# Designing a nanobody against an Acidovorax surface-adhesin protein E-like domain

The target is a surface-adhesin protein E-like domain-containing protein from an unclassified Acidovorax: MICAMLLCVAAASSAGAGEDLWFPLYGDPQETGVNLVEVKPEPVGLDQRVMLDLRVSRDRPRTSFQGQKYRSYYAKVVVHCPSQTAWYLSLSYYGLPLWKGEVVGREDYAEGKAPVLFKDVPGEPYKRMIAAACKVRG

The starting binder is a 118-residue nanobody (VHH), numbered sequentially along its chain: QVQLVESGGGLVQPGGSLRLSCAASGFTFSRYFMNWYRQVPGQGLEWVTSILPDGDTKYADSVKGRFTVSRDNPKSTVSLQMNSLKPEDTGVYYCMAVRSPGDGYGHWGQGTQVTVSS

Co-folded model of the target and the binder:
Amino acid sequence: MICAMLLCVAAASSAGAGEDLWFPLYGDPQETGVNLVEVKPEPVGLDQRVMLDLRVSRDRPRTSFQGQKYRSYYAKVVVHCPSQTAWYLSLSYYGLPLWKGEVVGREDYAEGKAPVLFKDVPGEPYKRMIAAACKVRG
Amino acid sequence: QVQLVESGGGLVQPGGSLRLSCAASGFTFSRYFMNWYRQVPGQGLEWVTSILPDGDTKYADSVKGRFTVSRDNPKSTVSLQMNSLKPEDTGVYYCMAVRSPGDGYGHWGQGTQVTVSS
């Protein structure tokens, strides 16, 4: 299972057990001063619904909707390919950038409650995430 | 044009009550997560409560059982009923609207002052 970002990793046409294939949708994994959005699509579920892992490292400290101070988070997301929408199912927050340290809080949402949008991040990572997820299934 | 306007603040004695209101315009209110934050002297900005589009609520431990948040989607308003007020509840209360947990910024109101003092 490999999306368009694997064109930058020329020999990795199949994922090995020890390799973590995160596809950057925005940002630079070597930088803590910018927003970084990455996905790890997995070939699970039906063609209409694709589960994926999403991780985000923020350019500066933020506060979540439920008051959790954080700098980065890891999330489980479901993508609905026919409607081109994506929804958070769970988020695990970290106090440090790049998912370092302990999880400092969690938020869970029922499917259809918390959309994935990234309106403050250039390059439309929301649309790229959905395209990557649904292209893998098609 | 997006606007959030808070009202209902004032001076109240300890143990008293206030009801804050936030009137929203310029966006599809029923799709937004609505939040109350407060600026407490000497403590910076503190999250107080959130209410999701479907009415589910979450509260900071410091206000749980005393504050109740509600929303009226047809009227595009969110309200905060504050009971059993304490001096440490003193601050500027802000309404904030955001579409998604992953968004970096939301829309903020101008704030309304709440002062709890005898």

The target site combines strand residues, including Thr63, Tyr70, Tyr73, Tyr88, Leu91, Tyr93 and Tyr109, with loop residues such as Phe65, Gln66, Lys113, Leu117 and Lys119. Every structure and outcome here is a model prediction, and none is an experimental result. Each candidate is compared with the parent, meaning the best design so far. The first parent is the starting nanobody, which has no reliable docked position.

## Candidate 1: F33H

Following F33H in CDR1, predicted binding to the target is reduced. Histidine is smaller and more polar than phenylalanine, but neither version docks convincingly, so no contact explains the drop. Phe33 stays.

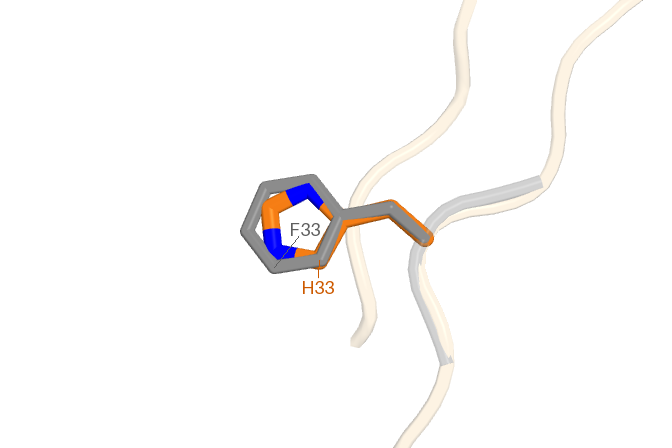
F33H, with the old binder laid onto the new pose, the old side chain gray and the new one orange; target residues, blue in these close-ups, are too distant to appear. The close-ups each come from a single predicted structure, whose polar contacts are dashed; the description keeps to bonds found in a majority of the models.

## Candidate 2: K58N

With K58N in CDR2, the binder is expected to bind about as tightly as the parent. The substitution removes a positive charge and leaves the placement just as uncertain. Lys58 is retained.

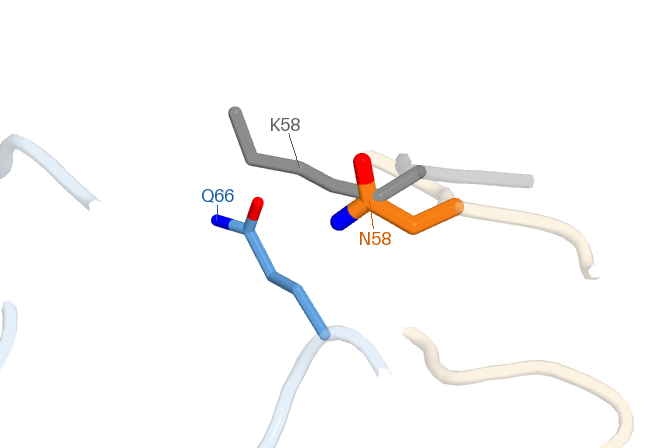
K58N, shown with the target's Gln66.

## Candidate 3: F33P

The predicted binding call for F33P is a loss. Proline removes the aromatic ring and constrains the CDR1 backbone. Either could matter, though there is no trustworthy complex to check, and the parent stands.

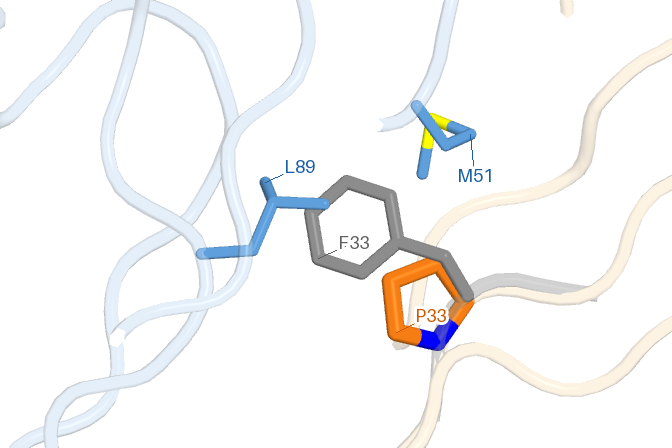
F33P, with the old binder laid onto the new pose and the target's Met51 and Leu89 drawn.

## Candidate 4: S50D

After S50D, computed binding is weaker. A small neutral CDR2 side chain becomes a charged one, which would be costly to bury. That is only a guess while the docking remains unresolved. Ser50 stays.

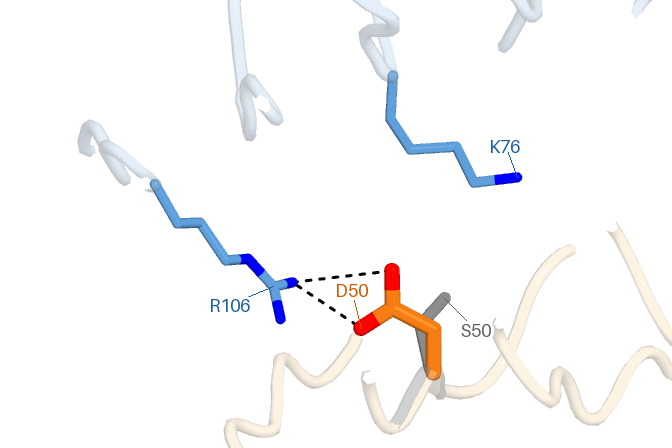
S50D, with the old binder laid onto the new pose and the target's Lys76 and Arg106 drawn.

## Candidate 5: G104P

With G104P, the binder is predicted to hold the target less tightly. Neither version has a dependable pose. Glycine allows backbone shapes that proline forbids, so CDR3 may need that freedom. Gly104 is kept.

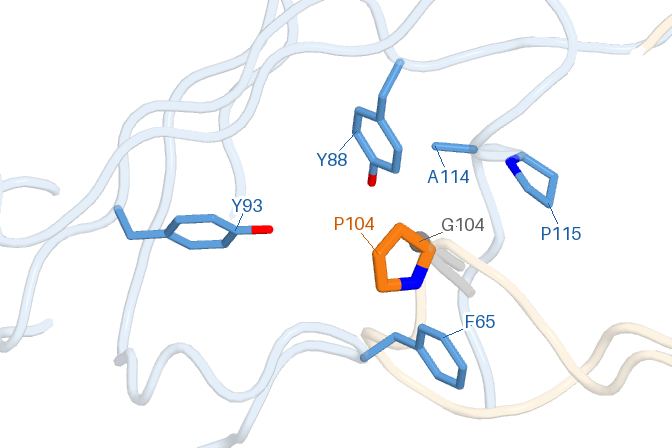
G104P, with the old binder laid onto the new pose, alongside target residues including Phe65, Tyr88 and Tyr93.

## Candidate 6: Y105D

For Y105D in CDR3, the prediction is a gain in binding. The tyrosine version has no settled position, whereas Asp105 forms a salt bridge with the target's Arg60 and hydrogen-bonds through its backbone to the target's Lys119. An acid plausibly suits these basic neighbors and helps locate the loop. This becomes the parent.

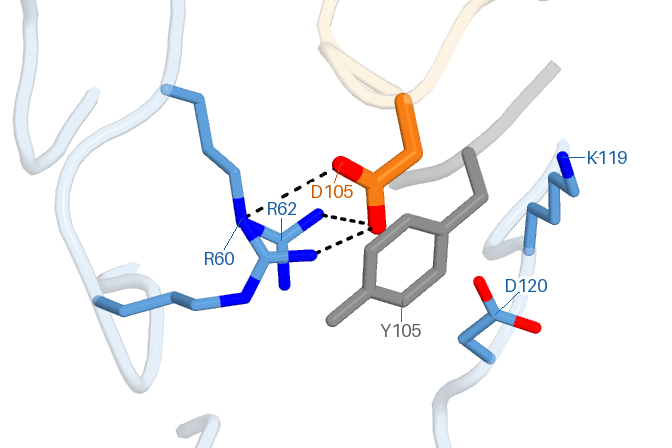
Y105D, with the target's Arg60, Arg62, Lys119 and Asp120.

## Candidate 7: K58R

Following K58R, modelled binding is essentially unaltered. Lys58 only grazes the target's Asp108, while the longer arginine hydrogen-bonds to that residue's backbone. The added bond brings no clear benefit, so the parent keeps lysine.

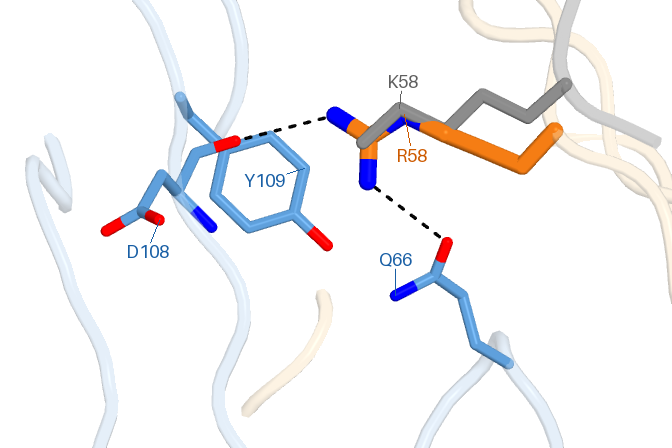
K58R, with the target's Gln66, Asp108 and Tyr109.

## Candidate 8: D56G

With D56G in CDR2, the binder is expected to bind less tightly. Asp56 pairs with the target's Lys113, and glycine makes no lasting contact.

The binder's Trp47, Leu52 and Lys58 gain packing along the target's Phe65 to Gly67, but its Tyr37 and Asp103 lose hydrogen bonds. The new packing apparently cannot offset those losses and the missing salt bridge. Asp56 stays.

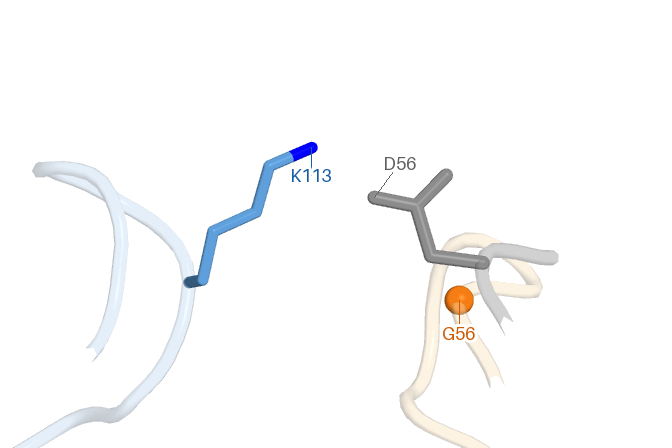
D56G, with the target's Lys113.

## Candidate 9: G102V

The computed binding call for G102V in CDR3 is a gain. The glycine backbone hydrogen-bonds to the target's Arg58 and Tyr70. Valine keeps the Tyr70 bond and nestles against the target's Tyr73, Tyr88, Leu91 and Tyr93, probably filling a hydrophobic patch that glycine leaves vacant.

The binder's Leu52 and Lys58 now touch the target's Phe65, and its Pro101 forms a backbone-to-backbone hydrogen bond with that residue. Binder Asp103 loses its bond to target Arg58, and the Asp105 salt bridge disappears. G102V joins Y105D in the parent.

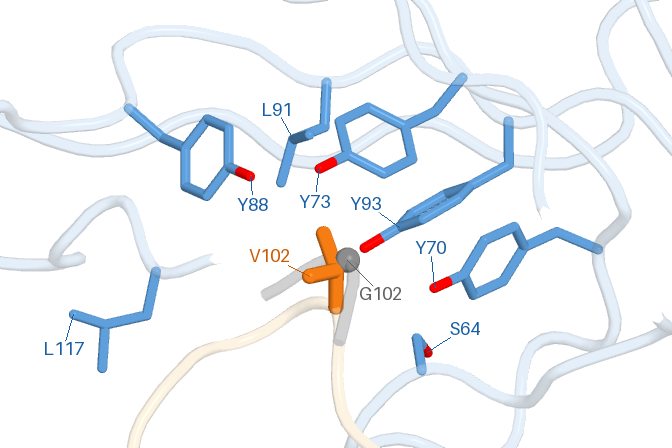
G102V, with target residues including Tyr70, Tyr73, Tyr88, Leu91 and Tyr93.

## Candidate 10: V98S

After V98S, predicted binding falls sharply. Both side chains merely brush the target's Phe65, so direct contacts do not explain it. Valine may support the base of CDR3 in a way that small, polar serine cannot. Val98 stays.

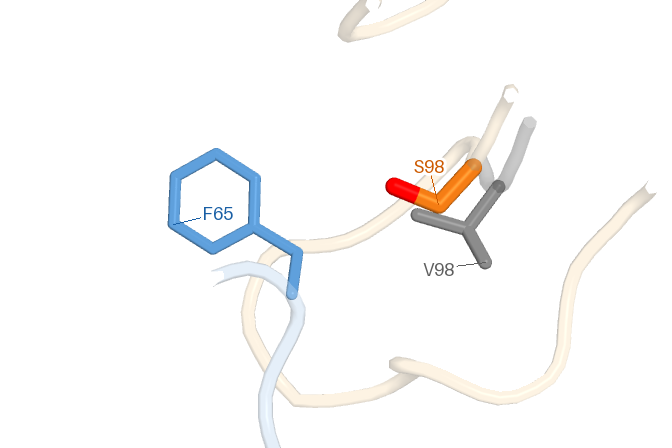
V98S, with the target's Phe65.

## Candidate 11: D54N

With D54N in CDR2, the binder is modelled to bind far less tightly. Both residues rest against the target's Lys113, but only aspartate forms a salt bridge. Because the two are nearly the same shape, the missing charge is the likely cause. Asp54 is kept.

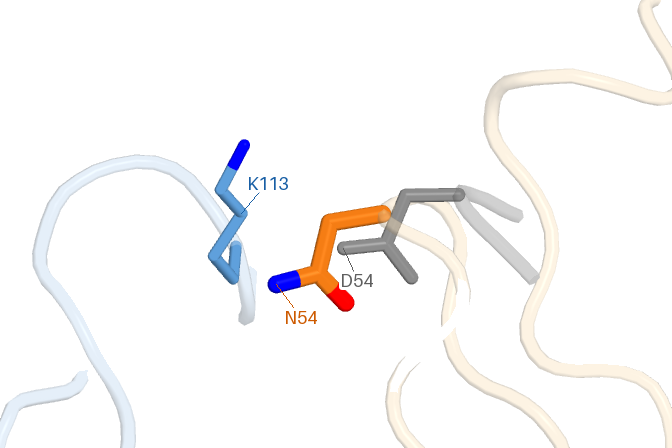
D54N, with the target's Lys113.

## Candidate 12: K58R

For K58R, now on the parent carrying Val102, the prediction is a gain in binding. Lysine lies against the target's Phe65 and Gln66, and arginine against Gln66 alone, so the contacts offer no obvious reason. The same substitution was neutral in candidate 7, suggesting that its value depends on the rest of the interface. Arg58 is carried forward.

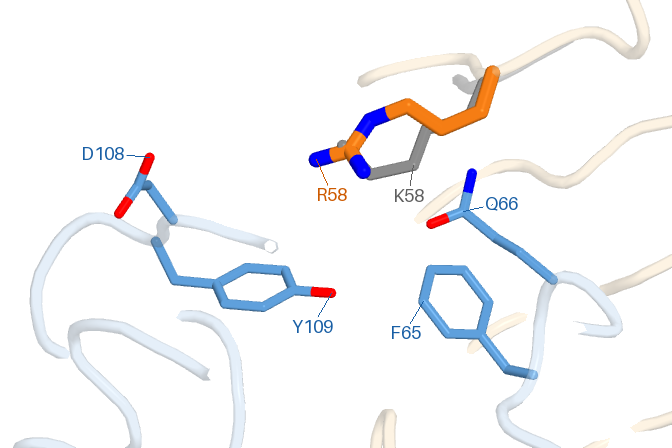
K58R, with the target's Phe65, Gln66, Asp108 and Tyr109.

## Candidate 13: V102D

Following V102D, computed binding is greatly reduced. Aspartate still touches the target's Tyr88 and hydrogen-bonds to it, but abandons Tyr70, Tyr73, Leu91 and Tyr93. It instead contacts Leu117 and bonds to the backbone there and at Phe118.

The binder's Pro101 and Gly104 lose their backbone bonds to the target's Phe65 and Thr63, despite new contacts from binder Arg58, Ser100 and Asp103. A charge seems poorly tolerated in the hydrophobic patch and probably displaces CDR3. Val102 stays.

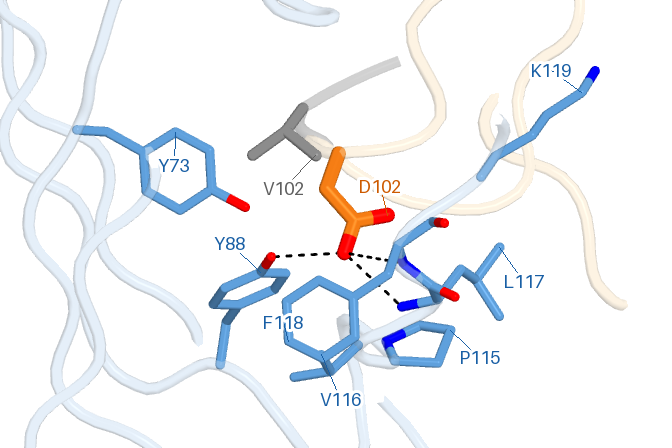
V102D, with target residues including Tyr73, Tyr88, Leu117 and Phe118.

## Candidate 14: R58Y

With R58Y, the binder is expected to bind much more weakly. Tyrosine keeps arginine's contact with the target's Gln66 and adds Phe65, and the binder's Phe33, Asn35 and Trp47 also gain contacts.

However, framework Tyr37 loses its hydrogen bonds to the target backbone at Phe65 and Gly67, and binder Pro101 leaves the target's Leu91. The rigid ring may force a poorer fit around Phe65. The parent keeps arginine.

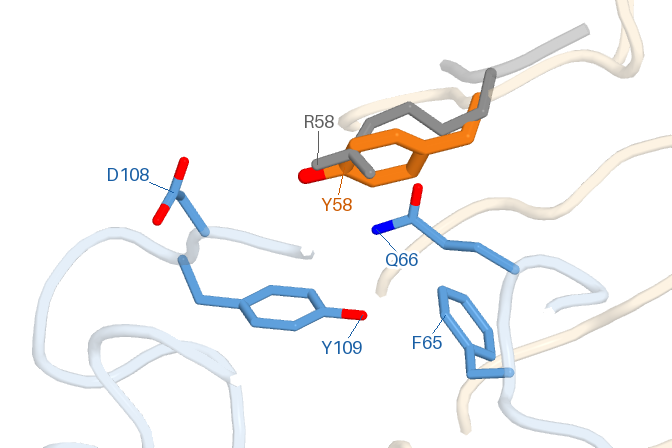
R58Y, with the target's Phe65, Gln66, Asp108 and Tyr109.

## Candidate 15: D103S

The predicted binding call for D103S in CDR3 is a large loss. Asp103 sits against the target's Lys119, while serine only skims the target's Asp120. The binder's Val102 and Gly104 lose backbone hydrogen bonds, and its Pro101 loses packing on target Leu91.

Binder Tyr37 and Trp47 gain contact with target Gly67, and Asp56 bridges to target Lys113, without rescuing the result. An acid beside Lys119 may help hold the whole loop in place. Asp103 stays.

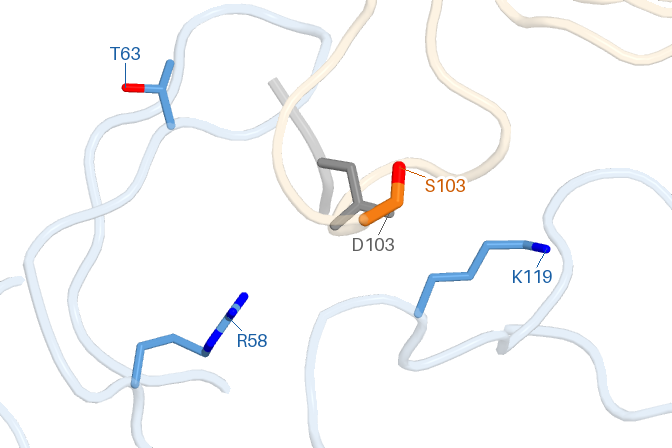
D103S, with the target's Arg58, Thr63 and Lys119.

## Candidate 16: F33L

After F33L, modelled binding is about the same. Leucine keeps the contact with the target's Phe65 but gives up Ala114. The binder's Leu52, Arg58 and Asp103 gain contacts, while its Ser100 stops packing against target Leu117. Given the earlier histidine and proline results, a sizeable hydrophobic side chain may be what matters here. The parent is unchanged.

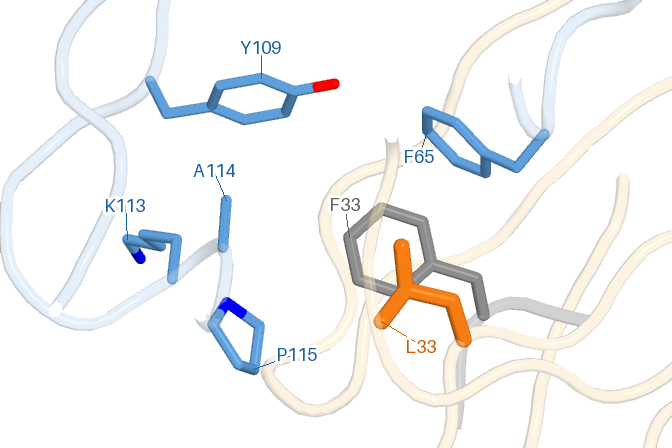
F33L, with target residues including Phe65, Ala114 and Pro115.

## The final design and what the target wants

The best design is candidate 12, carrying K58R + G102V + Y105D: QVQLVESGGGLVQPGGSLRLSCAASGFTFSRYFMNWYRQVPGQGLEWVTSILPDGDTRYADSVKGRFTVSRDNPKSTVSLQMNSLKPEDTGVYYCMAVRSPVDGDGHWGQGTQVTVSS

It has a confidently modelled interface and is predicted to bind far better than the starting nanobody.

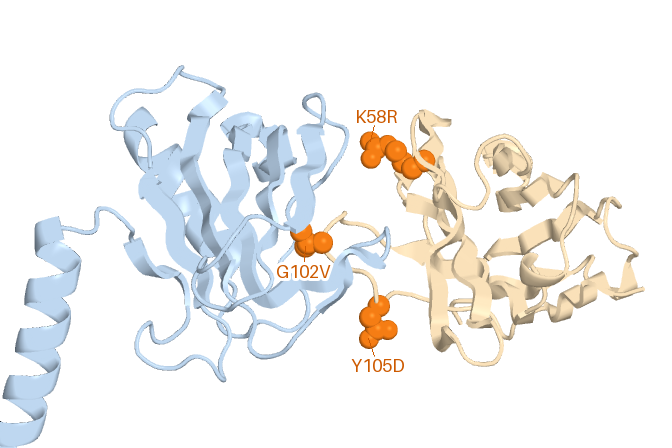
The final complex, with the target pale blue, the binder pale orange and the side chains that differ from the start as orange spheres.

The predictions favor a hydrophobic center supplied by CDR3. Binder Val102 meets the target's Tyr73, Tyr88, Leu91 and Tyr93, beside Pro101, whose contacts include Phe65 and Tyr109. The target's Phe65 is also covered by binder Phe33, Ser50 and Leu52, with leucine an acceptable alternative at 33. Hydrogen bonds from binder Tyr37, Pro101 and Gly104 secure the target backbone between Thr63 and Gly67.

Around that center, the predictions favor acids near the target's lysines: Asp54 bridging to Lys113, and Asp103 beside Lys119. Asp56 and Asp105 are also preferred, although neither keeps its salt bridge in the final model. At binder position 58, arginine against the target's Gln66 does best once Val102 is present.

The largest predicted penalties come from putting an acid at binder position 102, removing the charge at 54 or 103, or introducing tyrosine at 58 or serine at 98. Histidine or proline at 33, aspartate at 50 and proline at 104 are also disfavored, though those results come from designs with no reliable pose.